Mutating a minibinder against LolA

The target is the outer membrane lipoprotein carrier protein LolA from a Bacteroidota bacterium.

Target sequence: MSHAGLSAYLCGVRYLWVWVGAVALAQVDPRADQLVRRSRKKLKSLEFMTVQFTYSVENRADTTQKRINRAGTLWYRPRQNKFRIDLGDVAILSDGKTVWQFLKKEREVNISSYDPKEGFSLDRVFRVYDQDMKVRFDKTETVGGRSVHKVSLFPISDTTEYFRVEVWIDPQTELPQRMRLSNRDGTVVEYQLKGYDTRPLADSLFVFDVKKHPGVQVIDLR

Starting binder: MRRASESAAAFFAAFLRLYHYLYSRYEKRKKNGGDDDDDDDELLEIKMFLYLGVFFSFLFLLFS

Structure prediction before any mutation:
Amino acid sequence: MSHAGLSAYLCGVRYLWVWVGAVALAQVDPRADQLVRRSRKKLKSLEFMTVQFTYSVENRADTTQKRINRAGTLWYRPRQNKFRIDLGDVAILSDGKTVWQFLKKEREVNISSYDPKEGFSLDRVFRVYDQDMKVRFDKTETVGGRSVHKVSLFPISDTTEYFRVEVWIDPQTELPQRMRLSNRDGTVVEYQLKGYDTRPLADSLFVFDVKKHPGVQVIDLR
Amino acid sequence: MRRASESAAAFFAAFLRLYHYLYSRYEKRKKNGGDDDDDDDELLEIKMFLYLGVFFSFLFLLFS
């Protein structure tokens, strides 16, 4: 046996030991894991959900860059994969089979198929849902006399654009109230969820009716 | 991948497709219209759809 062969074997064993250590650290925070699991279950239990939200973008490494603040509304039926998101000038909606992207100023609607496989292919840059994440309980904050739990999610990979996702969860509702995305280039994106309305939603919310938008140009990408 | 992850992937695809569509139109207009100060603001507005895609994807990771 050559010296090169033995050296490669020892390097392989050392590398395996490092991986085992990383997995063990990811399992150290059972409180954060339980909080996230409970919040997931709560979100899945909702038949109807309406959320008004705000979002902002700033770059903390370049304070000369314009800060953006915007608002939107999400209408969602989680168990049926039906959604509508209105961002003012743009609306995006799906009935679980078709996706519409409505550009209001341009008076255009793009039509595509509901295709989760395309999202898996496009996730290579952000690595959101196929990403191993370390979860950590950060702290409990008091906001308006109510406790809110803050957790952080850290991607294990160093190839993602972001390095930290902060989530504030209301322990009474078990629902997220605030999220912050921190990117490696100094960009920080923050989202605030202004409560959850669970009253029933009409199915017509999740279909784009061309007849209600005279003059709209239809671009069918199916 | 889990079925809940498929919902997150569909949200992500919708926003990413919108981003690419708007960015392509922005670039075409730039070639025909020249530069002005509003271009940096418009580009940042278009990038916000990427961040919305990420946001809704993380929201739906809580479903998986």
């Amino acid at each position: 046996m050559s010296h090169a062969g033995l050296s490669a074997y020892l390097c392989g064993v050392r590398y395996l030991w490092v991986w085992v250590g990383a997995v063990a650290l990811a399992q150290v925070d059972p409180r954060a894991d339980q909080l996230v699991r409970r919040s997931r279950k709560k979100l899945k239990s909702l038949e109807f959900m309406t959320v008004q939200f705000t979002y902002s973008v700033e770059n903390r490494a370049d304070t000369t860059q314009k800060r953006i603040n915007r608002a939107g509304t999400l209408w969602y039926r989680p168990r049926q994969n039906k959604f509508r998101i209105d961002l003012g000038d743009v609306a995006i909606l799906s009935d679980g089979k078709t996706v519409w992207q409505f550009l209001k100023k341009e008076r255009e609607v793009n039509i595509s198929s509901y295709d989760p496989k395309e999202g898996f292919s496009l996730d290579r840059v952000f690595r959101v849902y196929d990403q191993d994440m370390k979860v950590r309980f950060d702290k409990t904050e008091t906001v308006g006399g109510r406790s809110v739990h803050k957790v952080s999610l850290f991607p294990i990979s160093d190839t993602t654009e972001y390095f930290r996702v902060e989530v504030w969860i209301d322990p009474q509702t078990e629902l997220p109230q605030r999220m912050r995305l921190s990117n490696r280039d100094g960009t920080v994106v923050e989202y605030q969820l202004k409560g959850y309305d669970t009253r029933p939603l009409a199915d017509s919310l999740f279909v784009f009716d061309v007849k209600k938008h005279p003059g709209v140009q239809v671009i069918d990408l199916r | 991948m889990r079925r809940a992850s498929e919902s997150a992937a569909a949200f992500f695809a919708a926003f990413l497709r919108l981003y690419h569509y708007l960015y392509s139109r922005y670039e075409k207009r730039k070639k025909n219209g020249g530069d002005d100060d509003d271009d940096d603001d418009e580009l940042l507005e278009i990038k916000m759809f990427l961040y919305l895609g990420v946001f809704f994807s993380f929201l739906f990771l809580l479903f998986s």

All structures and binding effects described here are computed predictions, not measurements.

1. D41A+F49Y+L61N is predicted to improve binding. A41 gives up a salt bridge to target K66, Y49 keeps target L87 but leaves V90, and N61 only grazes target Y129, where leucine lay against both V128 and Y129. Binder E6 gains a backbone hydrogen bond to target Y114, but the changes are mostly losses and do not explain the result. This mutant becomes the current lead.

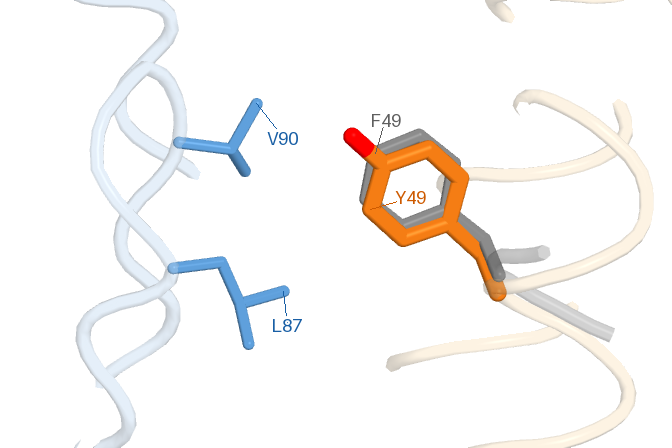
F49Y beside target L87 and V90, with the old side chain gray, the new one orange and target residues blue. Only one of the repeated predictions is pictured each time, with dashes for its possible hydrogen bonds; the text goes by what most predictions agree on, which may be fewer bonds.

2. R17K+F56Q+F63V is predicted to impair binding. K17 preserves the salt bridge to target E118. Q56 hydrogen-bonds to target Y191 but abandons F53 and L74, while V63 loses the ring's contacts with target V36, R40 and M133. Removing two large rings from largely nonpolar surroundings is the likely cost, though their shares cannot be separated. The current lead stays.

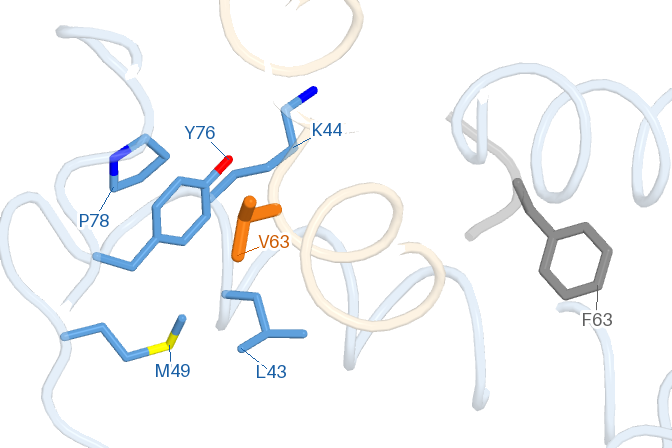
F63V, with the old binder laid onto the new pose, and target L43, K44, M49, Y76 and P78.

3. With A13S+R17K+V54N, predicted binding is improved. S13 brushes target E118 and G119, and K17, like arginine, touches target S112 and pairs with E118. N54 sits more firmly against target V128 than valine does, and binder F60 gains target L43. No single cause stands out, but the return of R17K suggests it is not the main problem in mutant 2. All three mutations are carried forward.

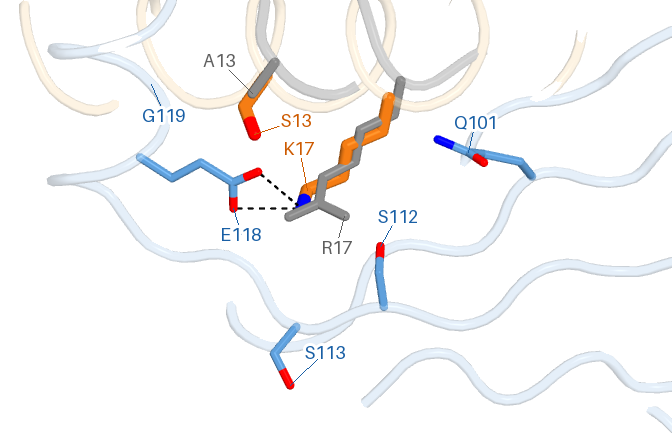
R17K and A13S near target Q101, S112, S113, E118 and G119.

4. L18F+F56V+S64G is predicted to be strongly deleterious. F18 adds target V90 and L103 to its neighbors, and G64 replaces a serine that makes only slight contact. V56, however, touches only target Y76, whereas phenylalanine spans F53, L74 and I85. Together with mutant 2, this suggests that position 56 needs bulk as well as nonpolar character. The mutant is discarded.

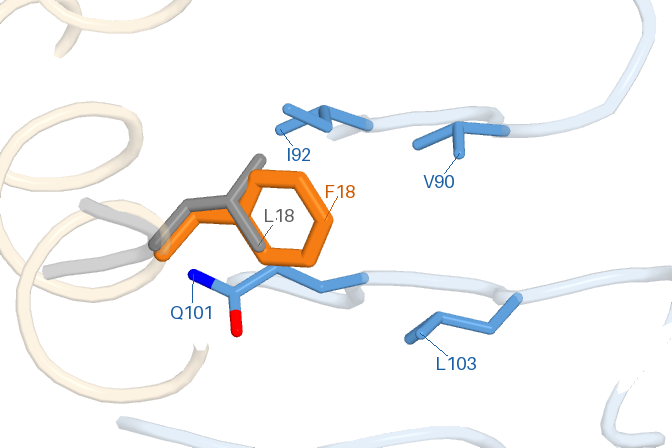
L18F among target V90, I92, Q101 and L103.

5. For N54V+L59F+N61S, the predicted effect is negative. V54 adds target F126, and F59 reaches target M179, L193 and Y196, while S61 loses asparagine's hydrogen bond to the backbone of target Y129. Meanwhile, binder F55 loses target L193 and binder F60 loses target L43. The larger ring at 59 may gain its contacts at its neighbors' expense. The current lead is retained.

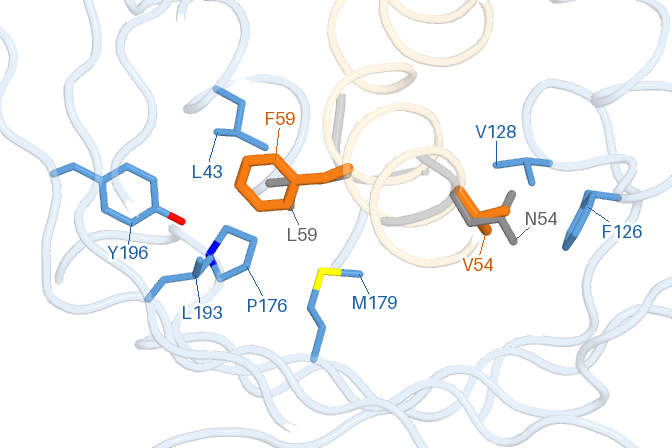
L59F and N54V with target L43, F126, V128, M179, L193 and Y196.

6. M1Q+E6N+Y21F is predicted to be neutral. Q1 gains a hydrogen bond to target R124, and N6 keeps the backbone bond to target Y114. Lacking a hydroxyl, F21 loses the hydrogen bond to target E108 but still rests on L103, N110 and I219. Either these polar contacts matter little or the gain offsets the loss. None of the mutations is kept.

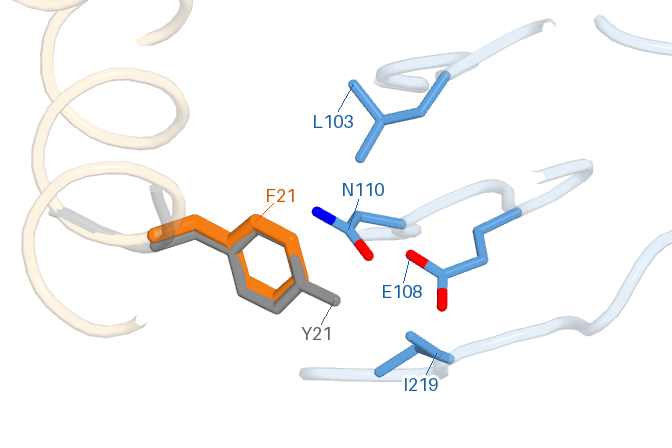
Y21F beside target L103, E108, N110 and I219.

7. F12L+E45R+F55L sharply reduces predicted binding. R45 replaces a salt bridge to target R70 with a nearby like charge, although it finds a partner in target D89. L12 slips off target L122, and L55 loses target L193 while picking up L181, V189 and E190. Repulsion and the loss of two aromatic rings could each contribute. The current lead stands.

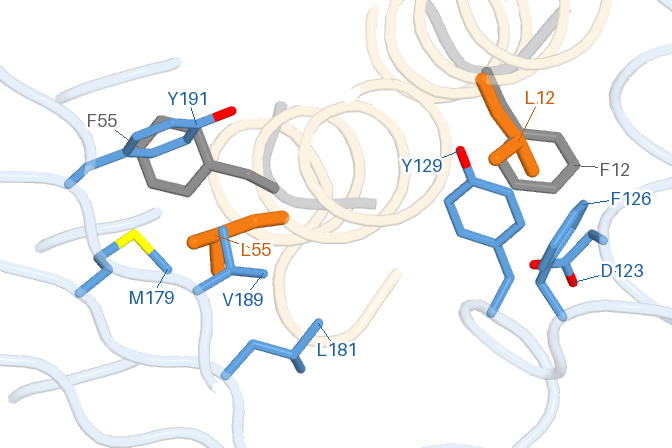
F55L and F12L with target D123, F126, M179, L181, V189 and Y191.

8. F12P+L50A+F60Y is predicted to impair binding severely. P12 loses target L122 and scarcely reaches F126, and proline within a helix can also disrupt the backbone. Y60 retains only a light touch on target Y76, losing L43, M49 and L74, which suggests that its hydroxyl suits this greasy patch poorly. Position 50 makes little contact in either form. These mutations are dropped.

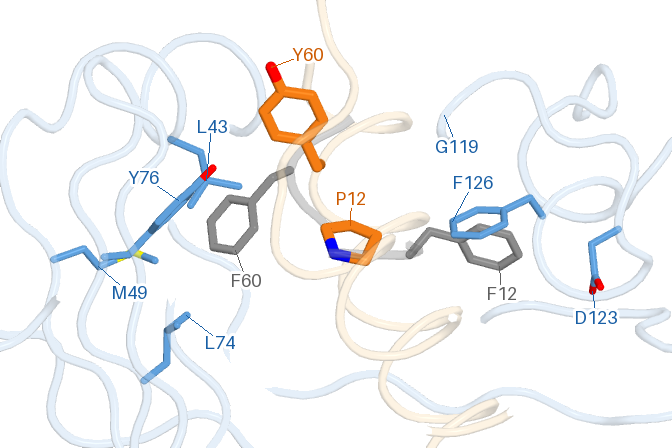
F60Y and F12P with target L43, M49, L74, Y76 and F126.

9. A10L+A14S+L52H is predicted to be beneficial. Where alanine meets only target Y114, L10 also reaches N81, F83 and S94, apparently filling spare room. S14 keeps alanine's contacts. H52 preserves the packing against target Y55 and L87 and adds hydrogen bonding to Y191. Both L10 and H52 are plausible contributors, and this mutant becomes the current lead.

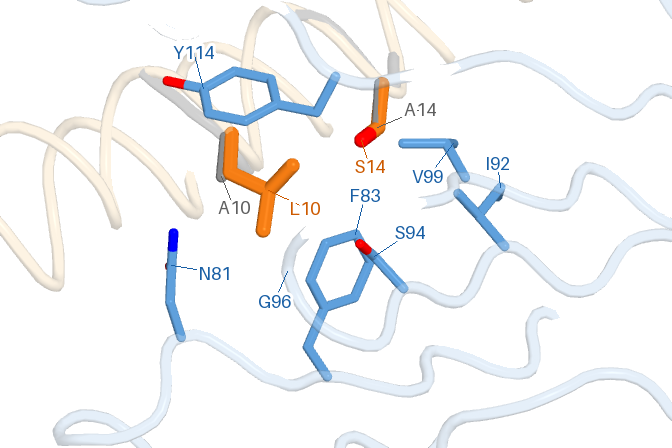
A10L and A14S with target N81, F83, S94, V99 and Y114.

10. With E45I+F55L+F63Y, predicted binding is greatly reduced. I45 cannot form the salt bridge to target R70, L55 again loses target L193, and Y63 lets go of target V36 and R40. The whole binder shifts, with F11 losing target I85 and M48 losing target I68. As in mutant 7, positions 45 and 55 change together, so neither can be blamed alone. The current lead is kept.

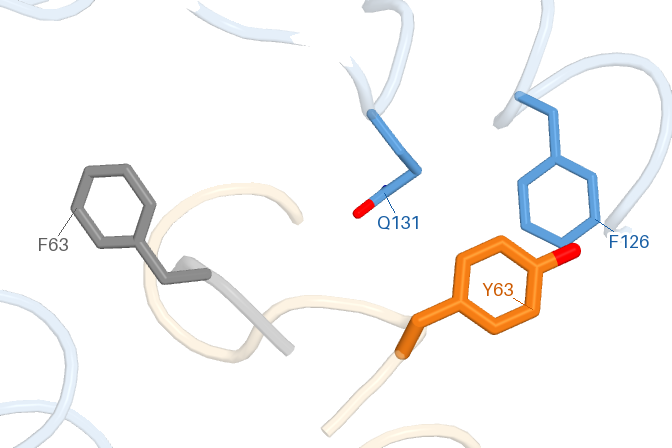
F63Y, with the old binder laid onto the new pose, and target F126 and Q131.

11. The predicted effect of S7T+F60Y+L62F is negative. T7 keeps a hydrogen bond to target N81 but loses the one to Y76. F62 settles against target V36 and L153 and makes a backbone hydrogen bond to R40. Y60 once more loses target L43, M49 and L74, echoing mutant 8 and making it the leading suspect. Nothing is carried forward.

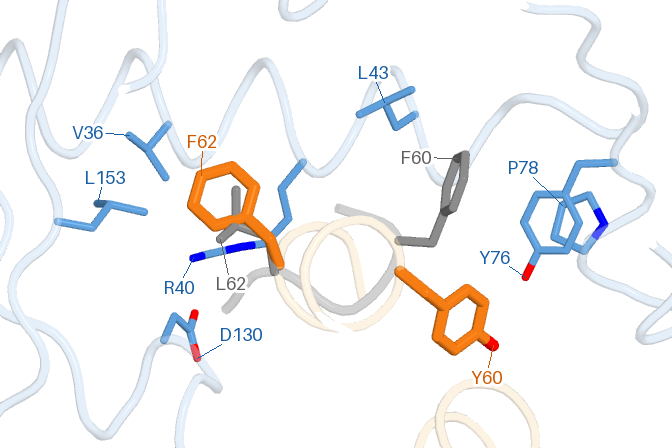
L62F and F60Y with target V36, R40, L43, Y76 and L153.

12. E6P+S7N+L62F is predicted to improve binding. P6, at the start of the first helix where proline is more easily accommodated, has a backbone hydrogen bond to target N81. N7 hydrogen-bonds to target Y76 and the backbone of P78. F62 turns leucine's glancing contacts into packing against target V36, R40, M133 and L153, although binder F63 gives up V36. The ring probably fills this site better, and F60Y may mask that benefit in mutant 11. All three mutations enter the current lead.

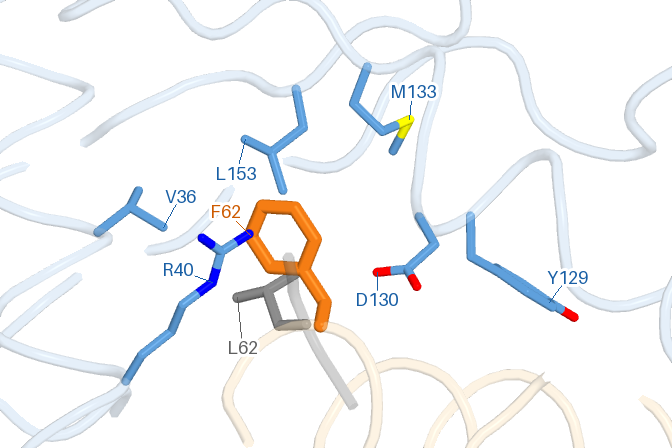
L62F among target V36, R40, Y129, D130, M133 and L153.

13. A4P+F12Y+L16Y leaves predicted binding unchanged. P4 loses a backbone hydrogen bond to target D123, Y12 loses target L122, V125 and F126, and position 16 has no lasting contact before or after. The contacts do not explain why these losses cost so little, but the result cautions against blaming mutants 7 and 8 on lost F12 packing alone. The current lead stays.

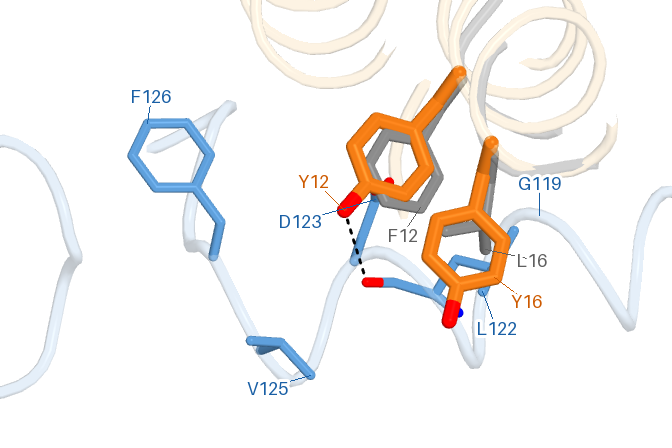
F12Y and L16Y near target G119, L122, D123, V125 and F126.

14. R3E+A9R+H52L is predicted to be neutral. E3 loses target F120 and D123, while R9 leans on target Y114. Restoring leucine at 52 removes the hydrogen bonds to target Y191 but preserves contact with Y55 and L87. Unless another change compensates, those bonds seem dispensable, hinting that L10 matters more in mutant 9. The mutant is not adopted.

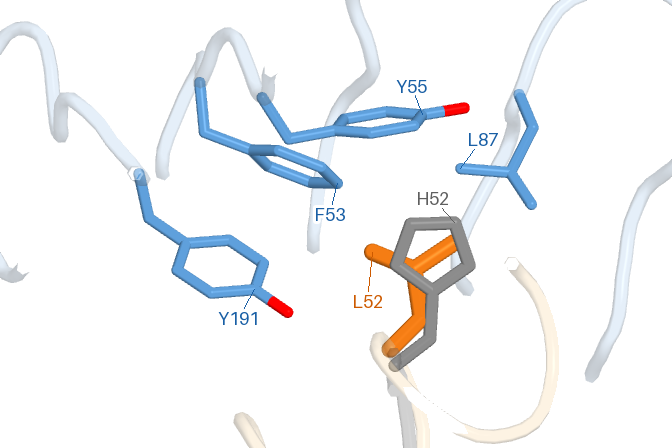
H52L beside target F53, Y55, L87 and Y191.

15. With A41V+F58L+F62H, predicted binding is essentially unchanged. V41 makes no stable contact. L58 trades target Y129, M133, L153, V165 and M179 for Y162 and L181, and H62 only skims target V36, R40 and M133. Binder Y51 gains a hydrogen bond to target T187, but the contacts do not clearly explain why the thinner packing is tolerated. The current lead is retained.

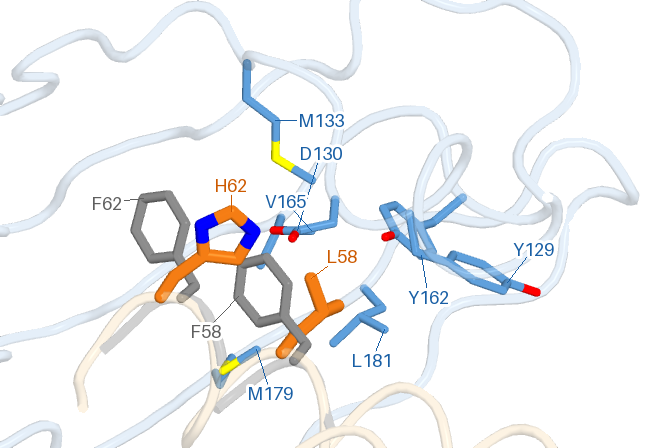
F58L and F62H with target Y129, M133, Y162, V165, M179 and L181.

The best design overall is mutant 12, whose predicted binding is far better than that of the starting binder and whose interface is modelled with confidence. It carries E6P+S7N+A10L+A13S+A14S+R17K+D41A+F49Y+L52H+V54N+L61N+L62F.

Final binder: MRRASPNAALFFSSFLKLYHYLYSRYEKRKKNGGDDDDDDAELLEIKMYLYHGNFFSFLFNFFS

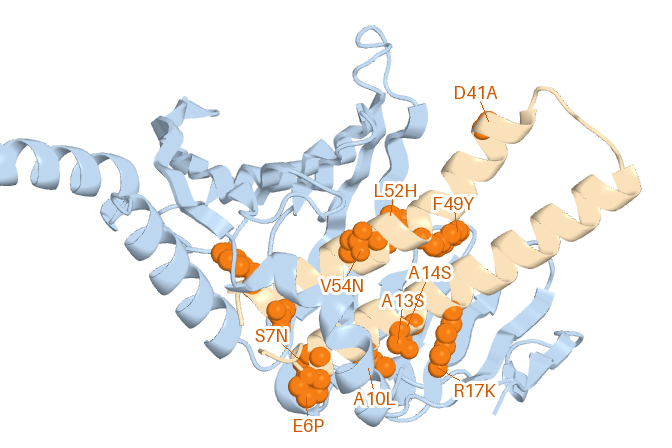
The final complex, with the target pale blue, the binder pale orange and side chains that differ from the start as orange spheres.

For this target, the predictions favor a binder that presents large nonpolar side chains from two helices. The strongest case is for phenylalanines on the second helix: F55 against target M179, Y191 and L193; F56 against target F53, L74 and I85; F60 against target L43, M49, L74 and Y76; and F63 near target R40 and L43. Every mutant that replaces one of these has reduced predicted binding, although each carries other mutations too. On the first helix, binder F11, F15 and L18 cover the strand surface around target I85 and I92, and leucine appears to suit position 10, beside target F83 and Y114.

Around this core, the favored designs match the target's charges, with glutamate at binder position 45 facing target R70 and lysine or arginine at 17 facing target E118. They also have polar side chains at binder positions 7, 54 and 61. Position 52 accepts histidine or leucine, and phenylalanine packs well at 12, 58 and 62 without appearing essential.

The predictions disfavor combinations that shrink the core rings, add a hydroxyl at 60 or 63, enlarge L59, remove the negative charge at 45 or put proline in the middle of the first helix. A new contact appears most useful when it leaves the neighboring core packing intact.